# A nanobody against an Asn/Gln amidotransferase domain-containing protein

The target, from fabids: MILLTEFSIHVAEFFDATIAKGADVKLATNWIMGDIAAYMKNEKVSINDIKLNPQELAELIASIKGGTISVKIGKEIVDPAHIEKMVDKVLSENPKQLEQYRAGKTKIQGFFAGQVMKLSKGKANPGLLNKILQQKLNATS

The starting nanobody, numbered sequentially along its chain: QVQLQESGGGLVQPGGSLRLSCAASGTSIRYSLMGWYRQAPGKERELVASIFTRAGTGYAESVEGRFTISRDNVKNTLYLQMNSLKPEDTAMYYCRDFLRGSWGQGTQVTVSS

This is the structural model for those sequences.
């Protein structure tokens, strides 16, 4: 299972636009790569069909970041051991992509992150996921 | 067509509790970003609480610790449990689906002695 480059390009543009409007990177990542991505997959729509544009998302995130509203962590997977187990599974199931990463295609990390998010049903903490994923991808056997 | 229908408002004394419901039809709210707004007379609509499928929940400082947002994906319904209500919580309360851009019609909450 591979995240398609067309999907990633348009989502990356949306993410970049959101960051350009001043959004906190961790919150923007959580929403775009988690909640919004799951919505698009489930509803079979593209990022262009979302009625929340980058400016509005940045404003919502600023409301949370600026103390107008606070965020409480809910049922997000934040246990490093649990995330590590999912990363190991994804890497073991995608040996061709792992070979491509070792050959210098470092953007393949996004593919693995997407697979872990899919495996976790969108609940994995993206920051922790990316940290663990980098550690595993750069580790020597 | 997506429709959001709020209910559960009413008149309550200070210190009392109410549970608001937002029933969604025409689509599932399971994967959407959802929230509650309120608008007091003469004031702008303000975000009160939000819920994400993975990132948890958020609350305005003025309601933190007193209000709890939740959803029931089987009933396709968003909830706002409001405890320790104060007169300043008096407002029309609206449900919103952020990703679809949908608003409910509102339910009135009045907190008076």
């Amino acid at each position: 299972m591979i995240l398609l480059t067309e999907f990633s390009i348009h989502v990356a543009e949306f993410f970049d636009a959101t960051i350009a409007k001043g959004a906190d990177v961790k919150l923007a990542t959580n929403w775009i790569m988690g909640d919004i991505a799951a919505y698009m997959k489930n509803e079979k729509v593209s990022i262009n069909d979302i009625k929340l544009n980058p400016q509005e998302l940045a404003e919502l995130i600023a409301s949370i970041k600026g103390g107008t509203i606070s965020v409480k962590i809910g049922k997000e997977i934040v246990d490093p051991a649990h995330i590590e187990k999912m990363v190991d599974k994804v890497l073991s199931e995608n040996p061709k992509q792992l070979e491509q990463y070792r050959a210098g295609k470092t953007k393949i990390q996004g593919f693995f992150a997407g697979q872990v998010m899919k495996l976790s049903k969108g609940k994995a903490n993206p920051g922790l996921l990316n940290k663990i994923l980098q550690q595993k991808l750069n580790a020597t056997s | 067509q997506v429709q959001l229908q709020e209910s559960g408002g009413g008149l309550v004394q200070p210190g009392g509790s109410l549970r608001l419901s937002c029933a969604a039809s025409g689509t599932s709210i399971r994967y959407s970003l959802m929230g509650w707004y309120r608008q007091a007379p003469g004031k702008e609509r303000e975000l009160v609480a939000s819920i994400f499928t993975r990132a948890g929940t958020g609350y305005a400082e003025s309601v933190e610790g007193r209000f709890t947002i939740s959803r029931d994906n089987v009933k396709n319904t968003l909830y706002l449990q409001m405890n320790s209500l104060k007169p300043e919580d008096t407002a029309m309360y609206y449900c919103r689906d952020f990703l679809r851009g949908s608003w409910g019609q509102g339910t009135q909450v009045t907190v008076s002695s």

Every structure and binding effect here was predicted by computer, not measured.

## CDR1 and CDR2

We begin with trial 1, which changed Leu33 to His and Phe52 to Leu. Predicted affinity sank far below the starting design's. His33 still lay against target Trp31 and Asp35, but the smaller Leu52 lost target Ile64. The binder shifted, giving up its backbone hydrogen bond from Thr53 to target Asp35.

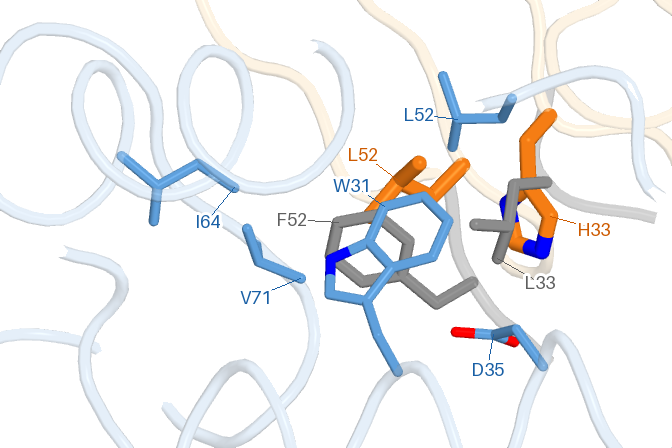
Leu33 to His and Phe52 to Leu near target Trp31, Asp35 and Ile64, with old side chains gray, new ones orange and the target blue. These views use one predicted model apiece and draw its polar contacts as dashes; the discussion ignores those that don't recur across predictions.

Trial 2 changed Phe52 to Met, Gly58 to Leu and Arg100 to Phe, and the binder was predicted to bind far less readily. No reliable pose emerged. Losing the ring against target Trp31 or the salt bridge to target Glu43 may have contributed.

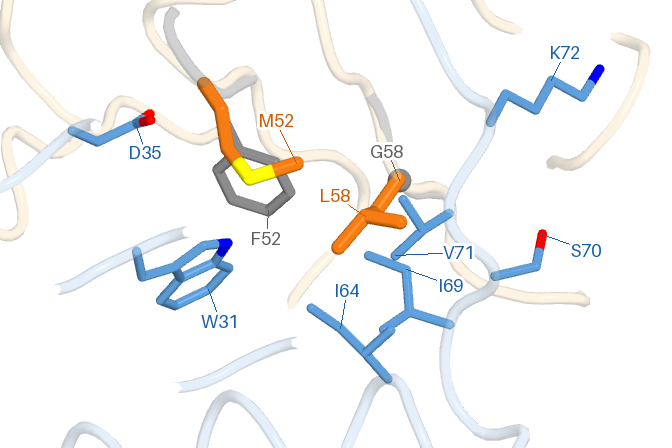
Phe52 to Met and Gly58 to Leu, overlaid on the earlier pose near target Trp31, Ile64 and Ile69.

With Tyr31 to Glu, Ser32 to Met and Ser50 to Trp in trial 3, modelled association deteriorated sharply. The first two positions had touched target Asn42 and Tyr39, but the variant could not be placed confidently, leaving the cause open.

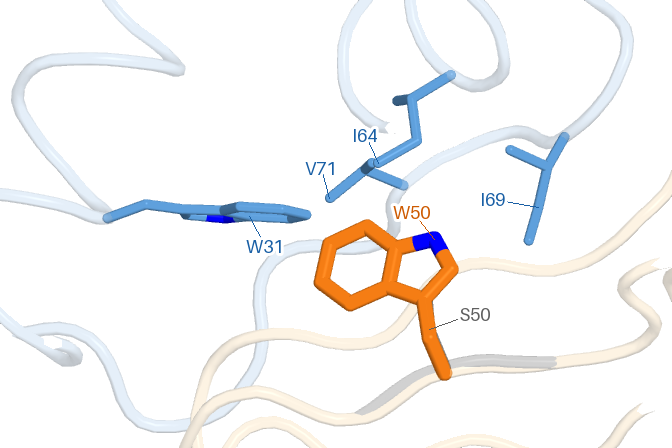
Ser50 to Trp, overlaid on the earlier pose near target Trp31, Ile64 and Val71.

## CDR3 and the target's strand

Trial 4 changed Tyr31 to Phe, Tyr59 to Thr and Leu99 to Tyr. Predicted affinity rose, making this the best design so far. Phe31 stayed against target Asn42, and in a shifted pose Thr59 paired backbones with Ser70 on the target's strand. Tyr99 kept leucine's contacts, reached target Ile36, and hydrogen-bonded to target Trp31 and Asp35. A ring with a polar tip plausibly suits that mixed pocket, though all three changes went forward together.

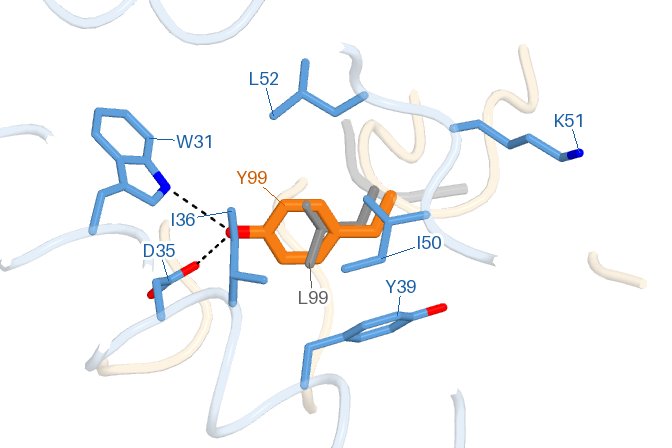
Leu99 to Tyr among target Trp31, Asp35, Ile36 and Tyr39.

After Ser32 to Ile and Ala55 to Tyr in trial 5, the binder was expected to bind less readily. Ile32 still met target Tyr39, while Tyr55 only grazed target Lys72. Perhaps the added bulk moved the binder, whose backbone bonds to target Ser70 and Lys72 disappeared.

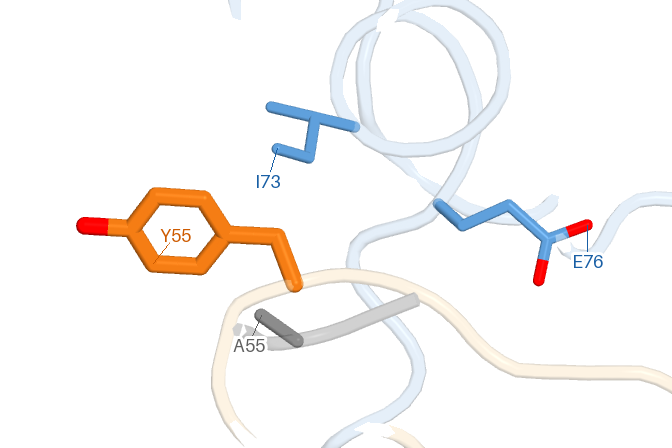
Ala55 to Tyr near target Ile73 and Glu76, with the old binder overlaid on the new pose.

Trial 6 brought Phe52 to Trp, Tyr99 to Lys and Gly101 to Tyr, and predicted association weakened greatly. There was no dependable pose to read, but lysine's charge seems a poor match for the hydrophobic target residues that had surrounded Tyr99.

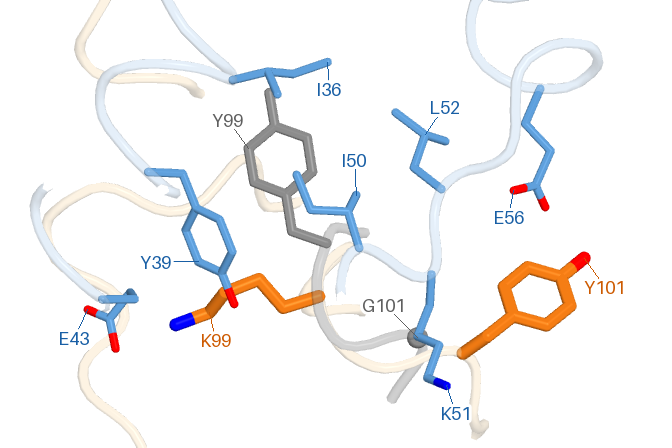
Tyr99 to Lys and Gly101 to Tyr, overlaid on the earlier pose near target Ile36, Tyr39 and Lys51.

## Around target Trp31 and Asp35

Trial 7 changed Ser28 to Thr and Leu33 to Ile, and predicted affinity fell. Position 28 stayed off the interface. Ile33 pressed on target Leu60, which leucine had only brushed, but the binder moved and CDR1 lost target Tyr39 and Asn42. Isoleucine's branching may fit awkwardly here.

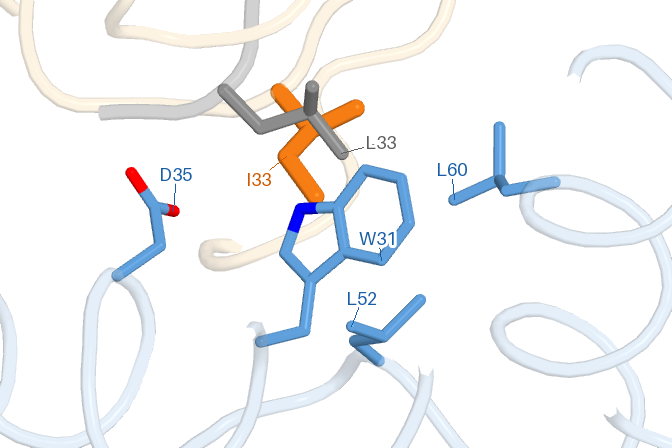
Leu33 to Ile near target Trp31, Asp35, Leu52 and Leu60.

With Phe31 to Leu and Thr59 to Val in trial 8, the binder was predicted to bind about as before, and neither change was kept. Leu31 still touched target Asn42. Hydrogen bonds to target Ser70 and Asp35 vanished, possibly offset by new packing against target Trp31 and Ile64.

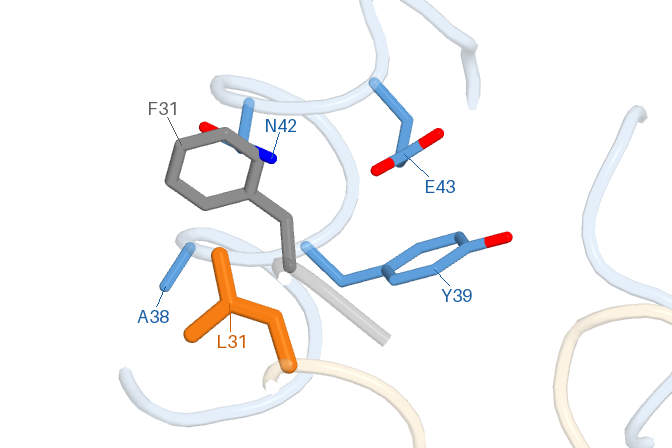
Phe31 to Leu near target Tyr39 and Asn42.

Trial 9 changed Arg54 to Ser and Thr57 to Ile. Modelled association improved, and both were carried forward. Ser54 gave up arginine's contact with target Gly34, Ile57 kept the backbone bond to target Lys72, and binder Leu33 settled against target Trp31. Shedding a long, flexible side chain may have helped, though the contacts say little.

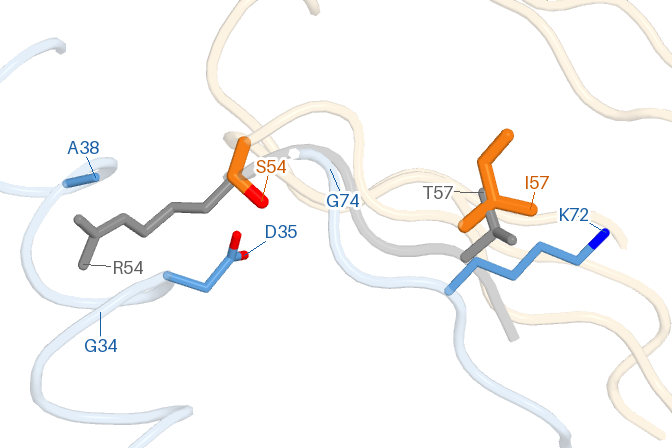
Arg54 to Ser and Thr57 to Ile near target Gly34, Asp35 and Lys72.

Trial 10 changed Phe31 to Tyr, Thr53 to Met and Tyr99 to Leu. Predicted affinity dropped far below the best design so far. Tyr31 added contact with target Tyr39, but look at the hydroxyls removed: Met53 held target Asp35 only through its backbone, and Leu99 could not hydrogen-bond to target Trp31 or Asp35. Those losses probably mattered.

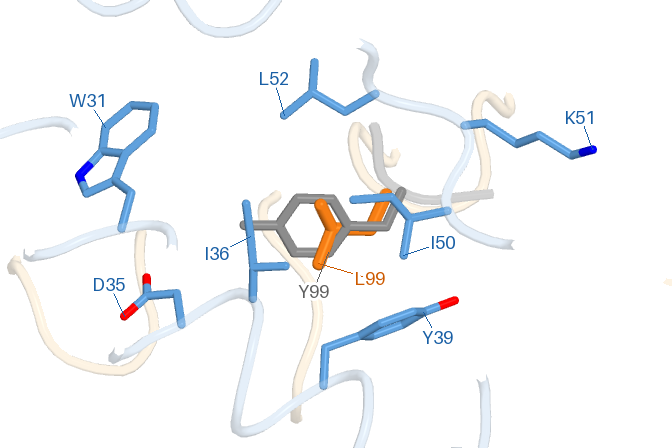
Tyr99 to Leu beside target Trp31, Asp35 and Tyr39.

After Phe31 to Asn, Phe52 to His and Thr59 to Val in trial 11, the binder was expected to bind much less readily. Asn31 and His52 kept their neighbors, but backbone pairing with target Thr68, Ser70 and Lys72 was lost. Val59 had been tolerated in trial 8, so suspicion falls on the two polar substitutions.

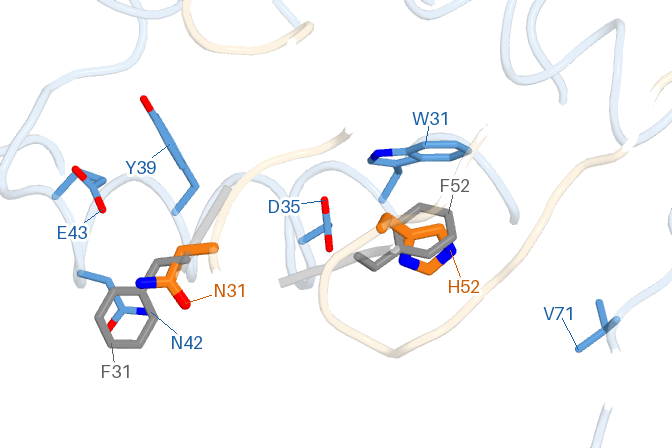
Phe31 to Asn and Phe52 to His near target Trp31, Asp35 and Asn42.

## The loops along the target's helices and strand

With Tyr99 to Leu and Arg100 to Lys in trial 12, predicted association deteriorated steeply. Leucine again lacked tyrosine's side-chain hydrogen bonds. Lys100 hydrogen-bonded to target Tyr39 but lost the salt bridge to target Glu43, so positive charge alone apparently did not preserve that link.

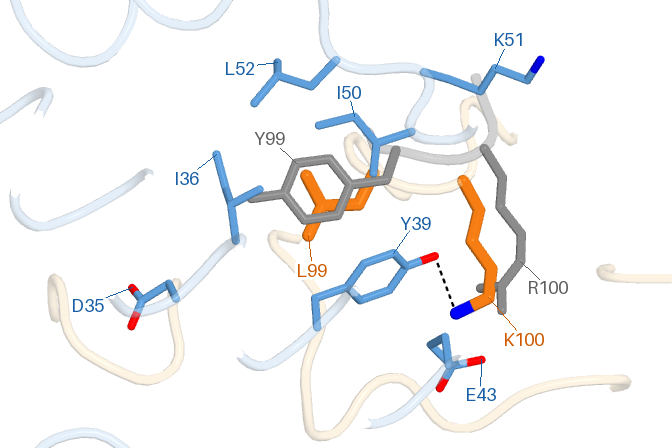
Tyr99 to Leu and Arg100 to Lys near target Asp35, Tyr39 and Glu43.

Trial 13 changed Leu33 to Ile, Ile57 to Leu and Arg96 to Ser, and predicted affinity plunged. No trustworthy pose was found. Serine cannot replace Arg96's salt bridge to target Glu56, but either other change could share the blame.

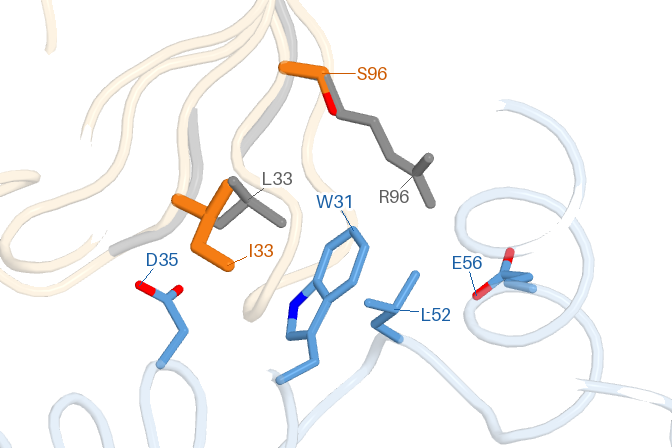
Leu33 to Ile and Arg96 to Ser, overlaid on the earlier pose near target Trp31 and Glu56.

After Gly56 to Ser, Ile57 to Leu and Thr59 to Asn in trial 14, the binder was predicted to bind far less readily. Ser56 made no lasting contact, and Leu57 lay against target Trp31. The strand pairing slipped: Asn59 took target Lys72, and binder Glu61 moved from target Thr68 to Ser70. This new register presumably fitted less well.

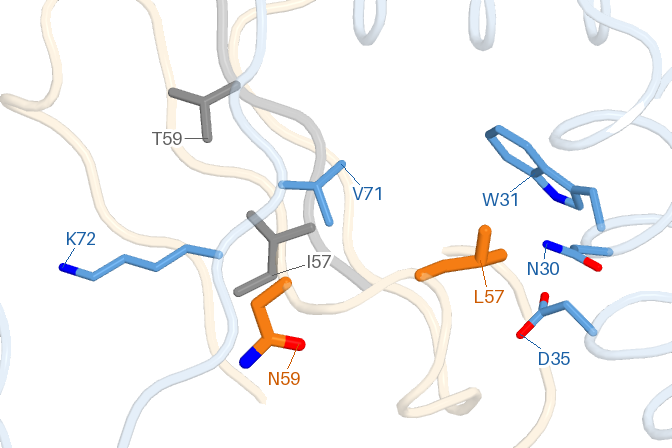
Ile57 to Leu and Thr59 to Asn near target Trp31 and Lys72, with the old binder overlaid on the new pose.

With Leu33 to Phe and Thr53 to Ser in trial 15, modelled association improved, and both were kept. Phe33 rested against target Trp31, while Ser53 preserved threonine's hydrogen bonds to target Asp35. Binder Phe98 gained packing on target Leu52, and binder Tyr99 on target Asp35, suggesting a snugger fit.

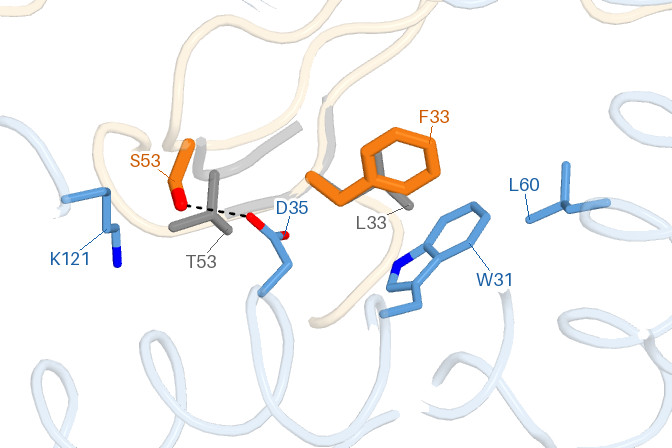
Leu33 to Phe and Thr53 to Ser near target Trp31 and Asp35, with the old binder overlaid on the new pose.

## What this target wants

The best design combined trials 4, 9 and 15, with a confidently modelled interface and predicted binding far above the start: QVQLQESGGGLVQPGGSLRLSCAASGTSIRFSFMGWYRQAPGKERELVASIFSSAGIGTAESVEGRFTISRDNVKNTLYLQMNSLKPEDTAMYYCRDFYRGSWGQGTQVTVSS

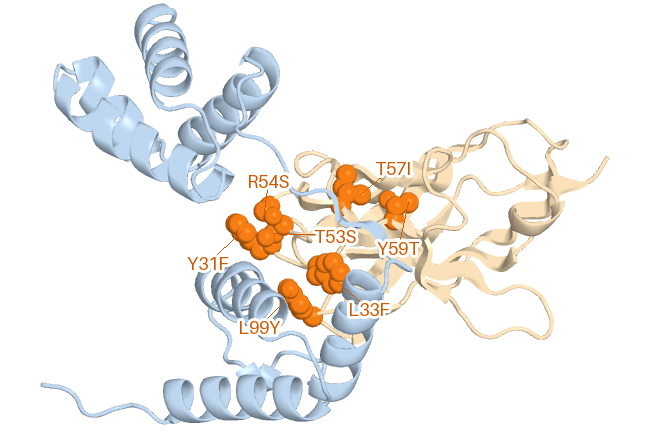
The final complex, with the target pale blue, the binder pale orange and changed side chains as orange spheres.

So what do we take away? The predictions favored phenylalanines at binder positions 33 and 52 against target Trp31, and at 98 against target Leu52 and Leu60. They favored a small hydroxyl side chain at 53 for target Asp35, and Tyr99 to combine packing with hydrogen bonds to target Trp31 and Asp35. Binder Arg96 and Arg100 met target Glu56 and Glu43, while Ile57, Thr59 and Glu61 paired backbones with target Lys72, Ser70 and Thr68.

The predictions went against variants that replaced Phe52, Tyr99 or either of those arginines, put isoleucine at 33, or slid the strand register. Because changes always came in groups, each single-position preference remains an inference.